# A nanobody against a putative pre-16S rRNA nuclease

The surface covered by the binder lay on a putative pre-16S rRNA nuclease from Campylobacterales. It comprised an exposed strand, a neighbouring strand and loops, and flanking helices, mixing hydrophobic side chains with charged ones.

Target sequence: MKTLALDIGLKRIGLALCINKTIAMPLDAVIRKNRNQAANEIRKYIKEYDINTLVVGIPIGGSGEDEMCKRIKHFVSLLEFDKEIFFVDESFSSKKAQEFKIANLKKKDGKLDSLAAYLILKDFYGLI

Starting nanobody: EVQLVESGGGLVQAGGSLRLSCVASGIISDSASMAWYRQPPGNERDWVATILSRLTAYADSVKGRFTVSRDNAKNTLYLQMNSLEPEDTATYYCWDQRNRIWGQGTLVTVSS

Here is the predicted structure of the unmutated complex.
Amino acid sequence: MKTLALDIGLKRIGLALCINKTIAMPLDAVIRKNRNQAANEIRKYIKEYDINTLVVGIPIGGSGEDEMCKRIKHFVSLLEFDKEIFFVDESFSSKKAQEFKIANLKKKDGKLDSLAAYLILKDFYGLI
Amino acid sequence: EVQLVESGGGLVQAGGSLRLSCVASGIISDSASMAWYRQPPGNERDWVATILSRLTAYADSVKGRFTVSRDNAKNTLYLQMNSLEPEDTATYYCWDQRNRIWGQGTLVTVSS
């Protein structure tokens, strides 16, 4: 059983894989040139890894939540994923998210986004 | 301790509608997903819908026909099922992701 986690950002999408609810690892992030290109790359990951579950981080709170949720909903629809989808409130793991942000403030290559997706998976499956 | 209790199931003719409720008896997190699953007779439990905040997701087989919603003041998760088909016949379960608990289920039978 394989789970793909997404941390959907404006310029990058962080990715992480969990195998059998026990082994989690970050994957190379997808750099967004446009939403269709990014969706196509993620659909390829879904097929390649035979993904059964999708876990999507959402930023609950603040004035931008409504716009971010609309953007996330639209992007997830482009994936055409027909198996179970879950959402996780990223603010629930605020201490770990803050540690992640502090440790990686200087990197813009997508590694921060994939580490965020990895932390989402560990929280989702109770591996933290 | 949290418990989930589903209700609203019953016998309905194809094309009909039902509204399922799932009432939580305790504090449930509004920062983690809740979901509906269904188990057709003799089959595995299938995912139906997920909700967290204003985000929802649906299995392709129920898109456009089913709507999941949540009333936090009443600790209740709903599933509005419209345009029911015989293949929707199943026991419907609600699920709370944070506590990883299931309800007891409510049976929906759709006759042709």
């Amino acid at each position: 059983m394989k789970t793909l986690a997404l941390d959907i950002g404006l310029k990058r999408i962080g990715l992480a894989l969990c195998i059998n609810k026990t082994i989690a690892m970050p994957l190379d992030a997808v750099i967004r040139k446009n939403r269709n290109q990014a969706a196509n790359e993620i659909r390829k990951y879904i097929k390649e890894y035979d993904i059964n579950t999708l876990v999507v981080g959402i930023p609950i709170g603040g004035s931008g939540e409504d716009e971010m949720c609309k953007r996330i909903k639209h992007f997830v629809s482009l994936l055409e994923f027909d198996k179970e989808i879950f959402f996780v409130d990223e603010s629930f793991s605020s201490k770990k998210a803050q540690e992640f942000k502090i440790a990686n403030l200087k990197k813009k290559d997508g590694k921060l986004d994939s580490l965020a997706a990895y932390l989402i998976l560990k929280d989702f499956y109770g591996l933290i | 301790e949290v418990q989930l209790v589903e209700s609203g199931g019953g016998l309905v003719q194809a094309g009909g509608s039902l509204r399922l409720s799932c009432v939580a008896s305790g504090i449930i997190s509004d920062s983690a997903s809740m979901a509906w699953y269904r188990q057709p007779p003799g089959n595995e439990r299938d995912w139906v819908a997920t909700i967290l905040s204003r985000l929802t997701a649906y299995a392709d087989s129920v898109k456009g026909r089913f709507t999941v919603s949540r009333d936090n003041a009443k600790n209740t998760l709903y599933l509005q099922m419209n345009s029911l088909e015989p293949e929707d016949t199943a026991t419907y379960y609600c699920w709370d992701q944070r506590n990883r608990i299931w309800g007891q289920g409510t049976l929906v039978t759709v006759s042709s």

All structures and binding effects described here were computed, not measured in a laboratory. Nanobody numbering runs sequentially along the chain rather than following an antibody scheme. Each trial was made from, and compared with, the best design so far, called the reference.

## CDR2 against the strands and helix

Trial 1 tested T56V in CDR2, and predicted binding fell steeply. The binder's Thr56 had only grazed the target's Phe87, yet the variant could not be placed reliably. That contact hardly explained the loss; the threonine hydroxyl may have helped shape the loop.

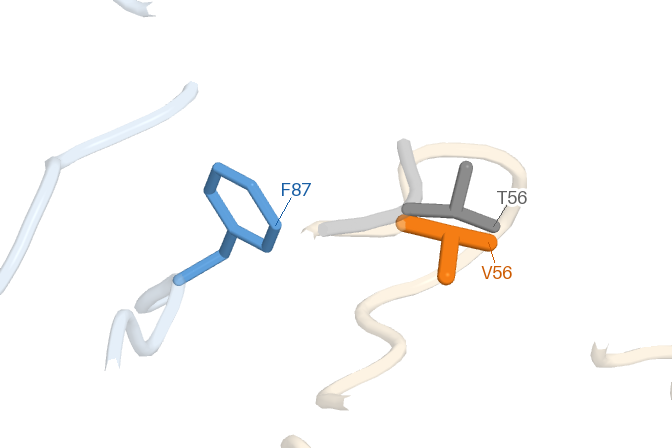
T56V overlaid on the reference pose near the target's Phe87, with the old side chain gray, the new one orange and target residues blue. Here and below, any dashes link polar atoms that lie close in one sampled model; a bond that most other predictions lack is treated as absent in the text.

In trial 2, L52G made predicted binding much weaker. The binder's Leu52 had rested against the target's Ile58, Ile60, Phe87 and Val88. The variant had no dependable pose, plausibly because glycine left this hydrophobic patch unfilled and loosened CDR2.

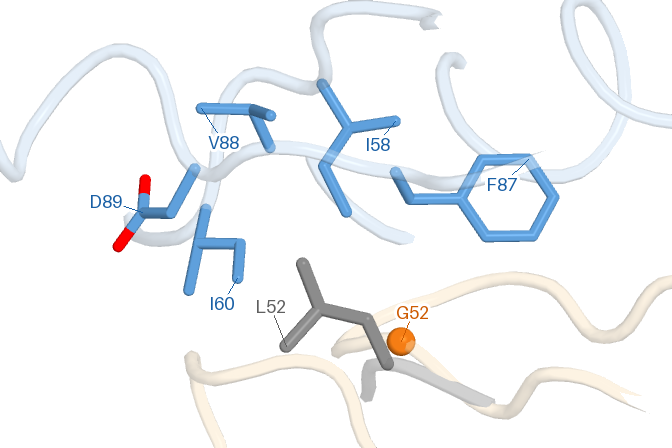
L52G overlaid on the reference pose by the target's Ile58, Ile60, Phe87 and Val88.

Trial 3 introduced L55I, and the modelled complex weakened greatly. Like leucine, isoleucine met the target's Ile58, Lys73 and Phe87, but it touched Ile72 in place of Cys69. The binder's Arg54 also lost contact with Cys69. Branching next to the backbone may have fitted poorly between helix and strand.

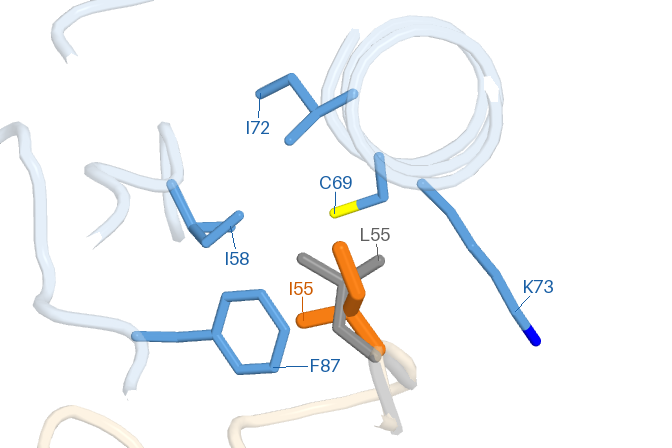
L55I among the target's Ile58, Cys69, Ile72, Lys73 and Phe87.

With R54H and A57V in trial 4, the target was expected to be held far more weakly. The binder's Arg54 had formed a salt bridge with the target's Asp66, while Ala57 lay against Ile85 and Phe87. No clear pose emerged. Histidine's shorter, mostly neutral side chain or valine's extra bulk could have been responsible.

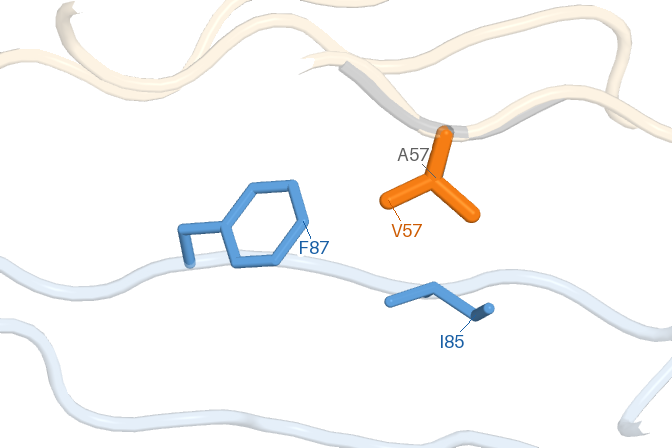
A57V overlaid on the reference pose beside the target's Ile85 and Phe87.

## The acidic rim

Given S31P and R98K in trial 5, the nanobody was predicted to bind much worse. Its Ser31 in CDR1 had touched the target's Asp89, and Arg98 in CDR3 had paired with Asp123. The variant's placement was uncertain. Proline restricts the backbone and lysine offers fewer hydrogen-bond donors than arginine, but their effects were not separated.

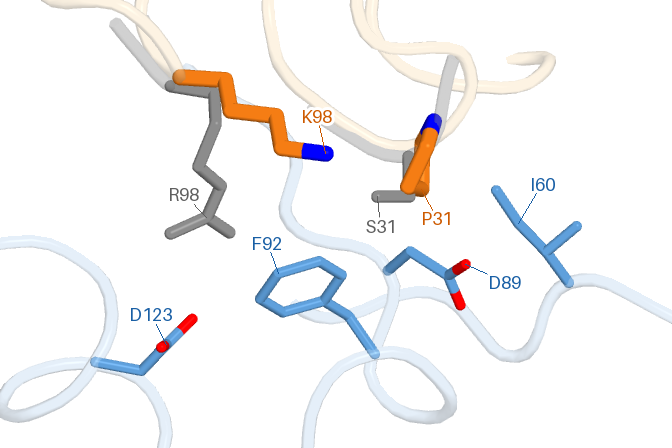
S31P and R98K overlaid on the reference pose near the target's Asp89 and Asp123.

Trial 6 set S53P against the reference, which held a large predicted advantage. The binder's Ser53 had hydrogen-bonded to the target's Glu65. Proline cannot donate that bond and may have distorted CDR2; the model settled on no trustworthy arrangement.

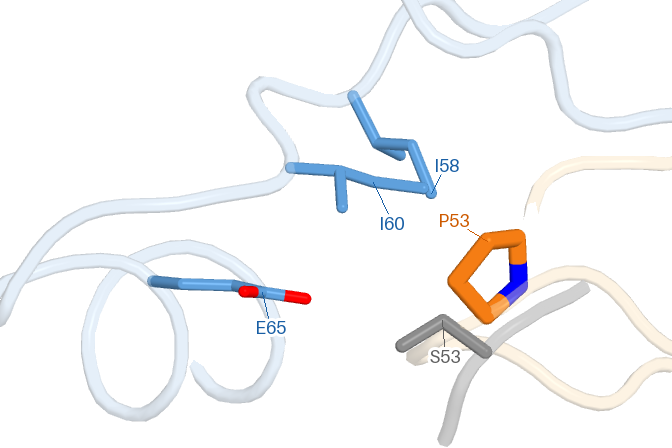
S53P overlaid on the reference pose near the target's Ile58, Ile60 and Glu65.

Trial 7 tested S53R, and predicted binding rose. Arginine replaced serine's hydrogen bond to the target's Glu65 with a salt bridge and also lay along Ile60, apparently suiting a spot where acid and hydrocarbon sit together. The binder's Arg54 lost its contact with the target's Cys69, and Gln97 its hydrogen bond to the Phe124 backbone. S53R was carried into the new reference.

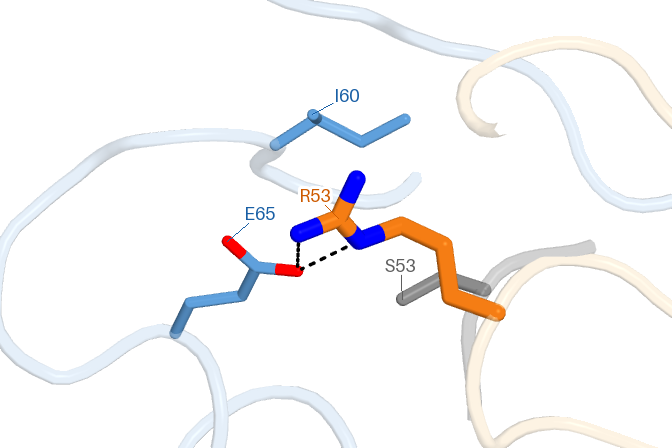
S53R beside the target's Ile60 and Glu65.

In trial 8, R53L made predicted binding weaker. Leucine kept the contact with the target's Ile60 but gave up the salt bridge to Glu65. This suggested that arginine's charged tip contributed something that packing alone could not, and Arg53 stayed.

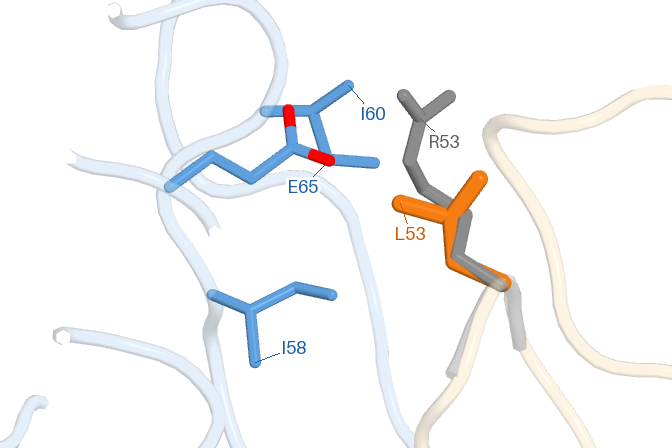
R53L near the target's Ile58, Ile60 and Glu65.

## CDR2, CDR3 and their surroundings

Trial 9 combined L55R and R100L, and the modelled complex weakened sharply, with no reliable pose. The binder's Leu55 had occupied a largely hydrophobic site beside the target's Lys73, an awkward place for positive charge. Arg100 in CDR3 had hydrogen-bonded to the target's backbone at Asp123 and Phe124, which a leucine side chain cannot do. Either substitution might have sufficed.

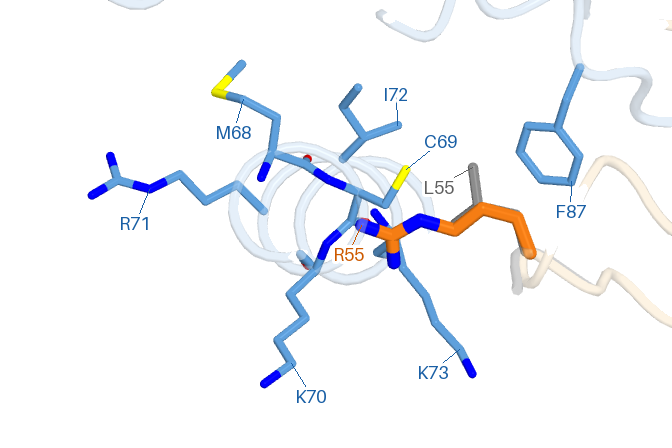
L55R overlaid on the reference pose near the target's Cys69, Ile72, Lys73 and Phe87.

With R53K and A57P in trial 10, the expected hold on the target was far looser, and its geometry unresolved. Lysine could in principle still pair with the target's Glu65. Proline, replacing the alanine against the target's Ile85 and Phe87, may have disturbed the binder's backbone, though neither substitution was tested alone.

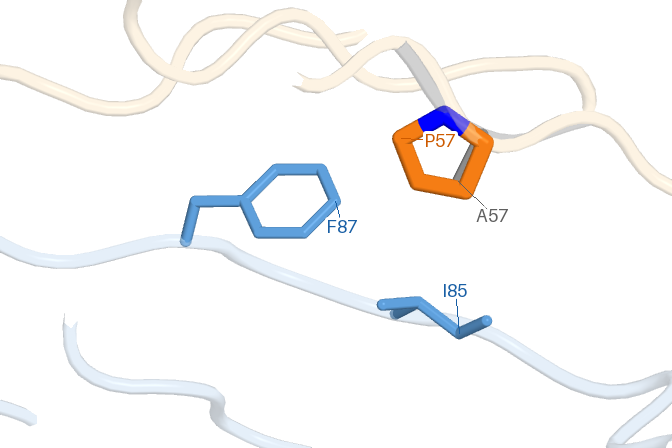
A57P overlaid on the reference pose beside the target's Ile85 and Phe87.

Given L52I in trial 11, the nanobody was predicted to bind far worse and could not be positioned with confidence. Isoleucine matches leucine in size and hydrophobicity but branches earlier. Together with the glycine result, this implied that the target's patch around Ile58, Phe87 and Val88 needed a particular shape as well as bulk.

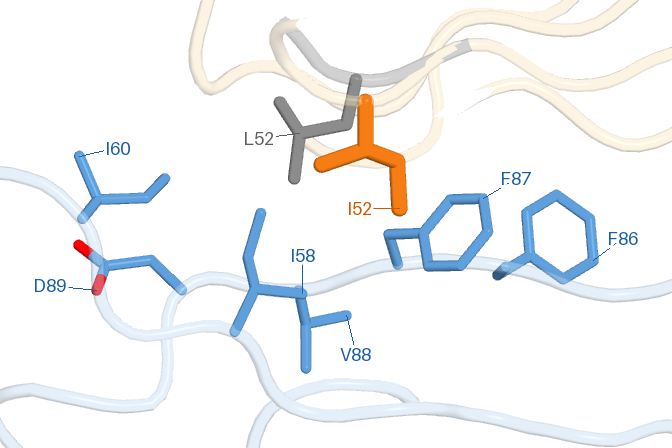
L52I overlaid on the reference pose by the target's Ile58, Ile60, Phe87 and Val88.

Trial 12 compared R100M with the reference, which was strongly favored in predicted binding. The binder's Arg100 had touched the target's Tyr125 while bonding to the nearby backbone. Methionine offers length but no hydrogen-bond donors, and it yielded no convincing pose. The end of this target helix probably preferred a positive donor.

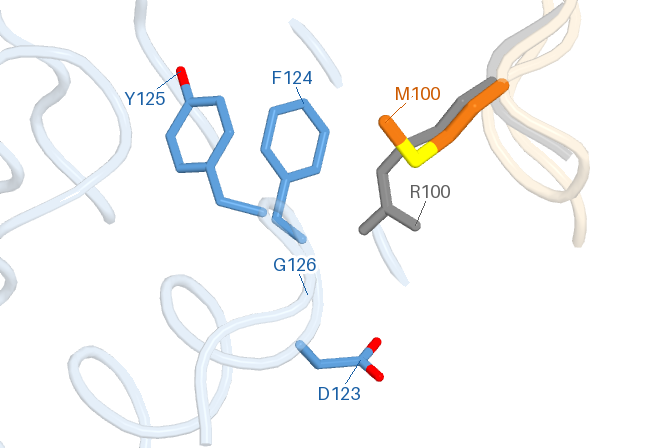
R100M overlaid on the reference pose near the target's Asp123, Phe124 and Tyr125.

Trial 13 tested R98D, and predicted binding dropped a long way. The binder's Arg98 had formed a salt bridge with the target's Asp123. Reversing the charge would bring acid toward acid, so repulsion may explain why no stable placement was found.

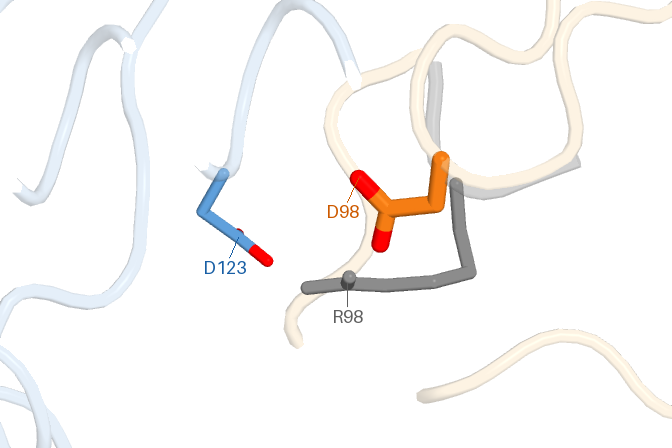
R98D overlaid on the reference pose near the target's Asp123.

In trial 14, S33I and A57E made predicted binding much weaker, leaving the pose in doubt. The binder's Ser33 in CDR1 had hydrogen-bonded to the target's Phe87 backbone, and isoleucine has no hydroxyl to do so. Glutamate would place charge against the target's nonpolar Ile85 and Phe87. The loss could not be assigned to either alone.

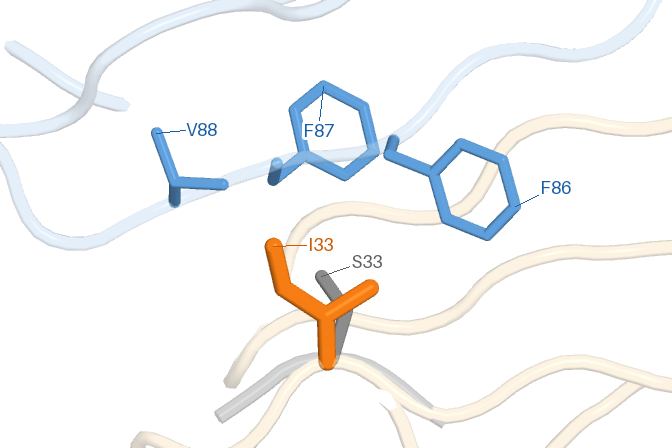
S33I overlaid on the reference pose beside the target's Phe86, Phe87 and Val88.

Trial 15 introduced L55K, and the modelled complex weakened severely. No credible pose replaced the one in which leucine met the target's Ile58, Cys69, Lys73 and Phe87. This time the substitution stood alone, supporting the inference that a positive charge was unwelcome among these hydrophobic groups and beside the target's own lysine.

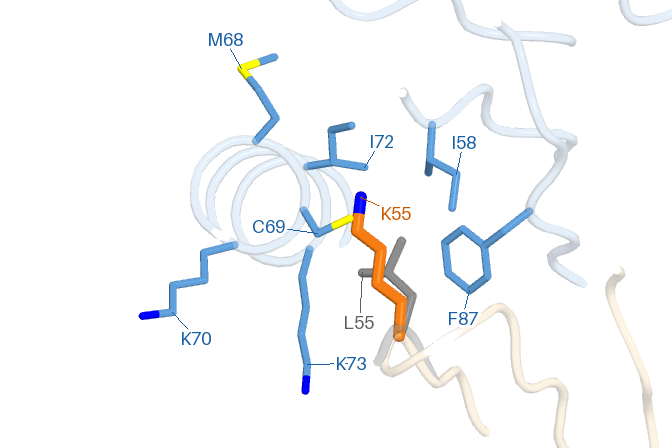
L55K overlaid on the reference pose near the target's Ile58, Cys69, Lys73 and Phe87.

## Along the exposed strand

With T50S in trial 16, the target was expected to be held more tightly. Serine at this CDR2 position kept the hydrogen bond to the target's Ile85 backbone and the contact with Phe86, but no longer packed against Ile85. Removing the methyl group perhaps let the surfaces settle differently: the binder's Ala35 met the target's Phe86, Tyr37 pressed against Glu84, and Gln97 regained its bond to the Phe124 backbone.

In exchange, the binder's Leu52 lost the target's Ile60, Ala57 lost Phe87, and Arg98 lost its salt bridge to Asp123, so that pairing was apparently dispensable. T50S joined the reference.

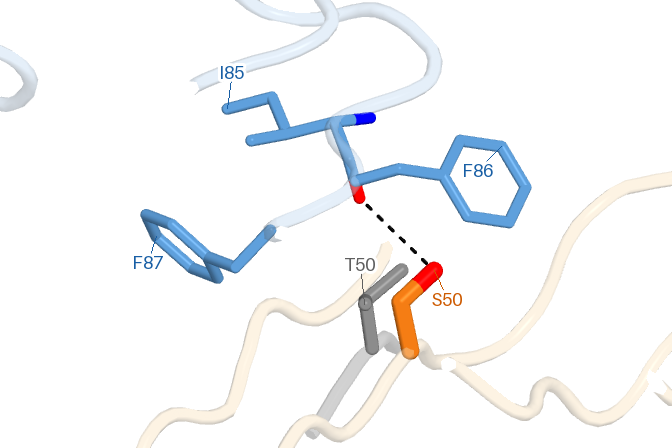
T50S beside the target's Ile85, Phe86 and Phe87.

Given S33T and L55M in trial 17, the nanobody was predicted to bind better. Threonine preserved the hydrogen bond to the target's Phe87 backbone and added packing against Phe86. Methionine, uncharged and flexible, retained leucine's contacts with the target's Ile58, Cys69, Lys73 and Phe87. The binder's Trp47 also reached Phe86, while Ala35 withdrew from it and Tyr37 lost its interactions with the target's Glu84. Both substitutions entered the reference, their individual contributions unknown.

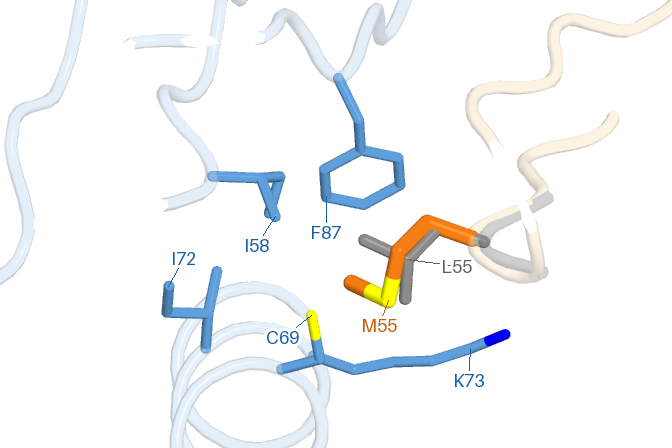
L55M among the target's Ile58, Cys69, Ile72, Lys73 and Phe87.

Trial 18 set S31T and R100E against the reference, which kept a wide predicted lead. The binder's Ser31 by then hydrogen-bonded to the target's Asp89, a role threonine might retain. Glutamate could not replace Arg100 as a donor to the target's Asp123 and Phe124 backbone. It seemed the likelier cause, but the pose was uncertain and the effects unseparated.

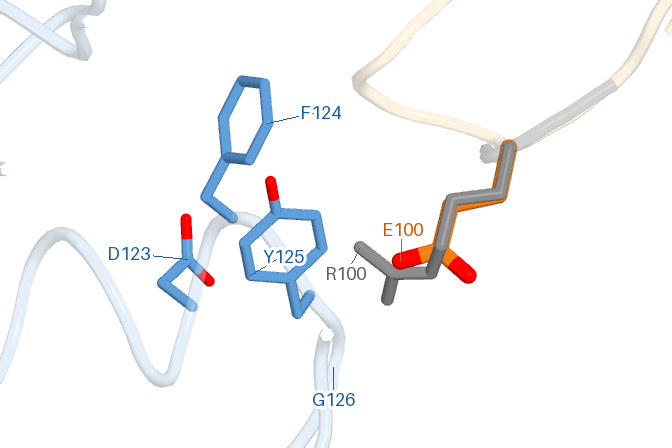
R100E overlaid on the reference pose near the target's Asp123, Phe124 and Tyr125.

Trial 19 tested A35W in CDR1, and predicted binding declined steeply. The binder's Ala35 had been just within reach of the target's Phe86. With no well-defined pose to inspect, a plausible reading was that tryptophan overfilled a narrow gap.

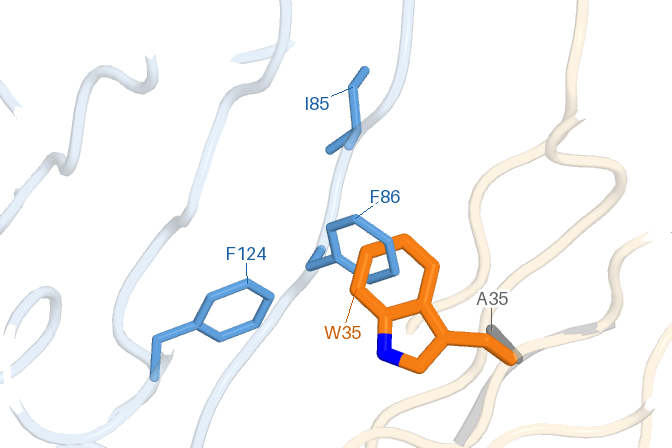
A35W overlaid on the reference pose near the target's Ile85, Phe86 and Phe124.

## The whole interface

The best design came from trial 17 and carried S33T, T50S, S53R and L55M. Its predicted binding was far better than that of the starting nanobody, and its interface was modelled with confidence.

Final nanobody: EVQLVESGGGLVQAGGSLRLSCVASGIISDSATMAWYRQPPGNERDWVASILRRMTAYADSVKGRFTVSRDNAKNTLYLQMNSLEPEDTATYYCWDQRNRIWGQGTLVTVSS

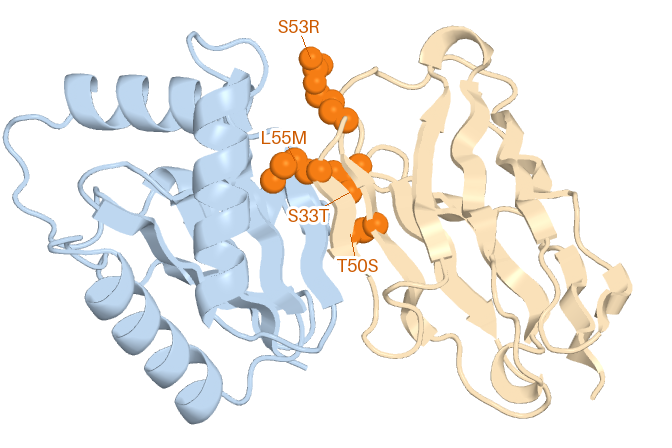
The final complex, with the target pale blue, the binder pale orange and side chains that differ from the start as orange spheres.

Along the target's exposed strand, the predictions favored small hydroxyl-bearing residues, Ser50 and Thr33, bonding to the backbone of Ile85 and Phe87. The binder's Trp47 and Trp95 covered the target's Phe86, though neither was varied. The hydrophobic patch around the target's Ile58 and Phe87 favored leucine at binder position 52 and methionine or leucine at 55.

At the rim, the predictions favored arginine at binder position 53 for the target's Glu65, and at 100 for the backbone of Asp123 and Phe124. Arg54 and Arg98 paired with the target's Asp66 and Asp123 in the final model, although the evidence that these salt bridges mattered was weaker.

The predictions argued against isoleucine at binder positions 52 and 55, glycine at 52, positive charge at 55, proline at 53, valine at 56, tryptophan at 35, aspartate at 98 and loss of arginine at 100. Every replacement of Ala57 also fared poorly, but always alongside another substitution, so keeping it small remained a tentative preference.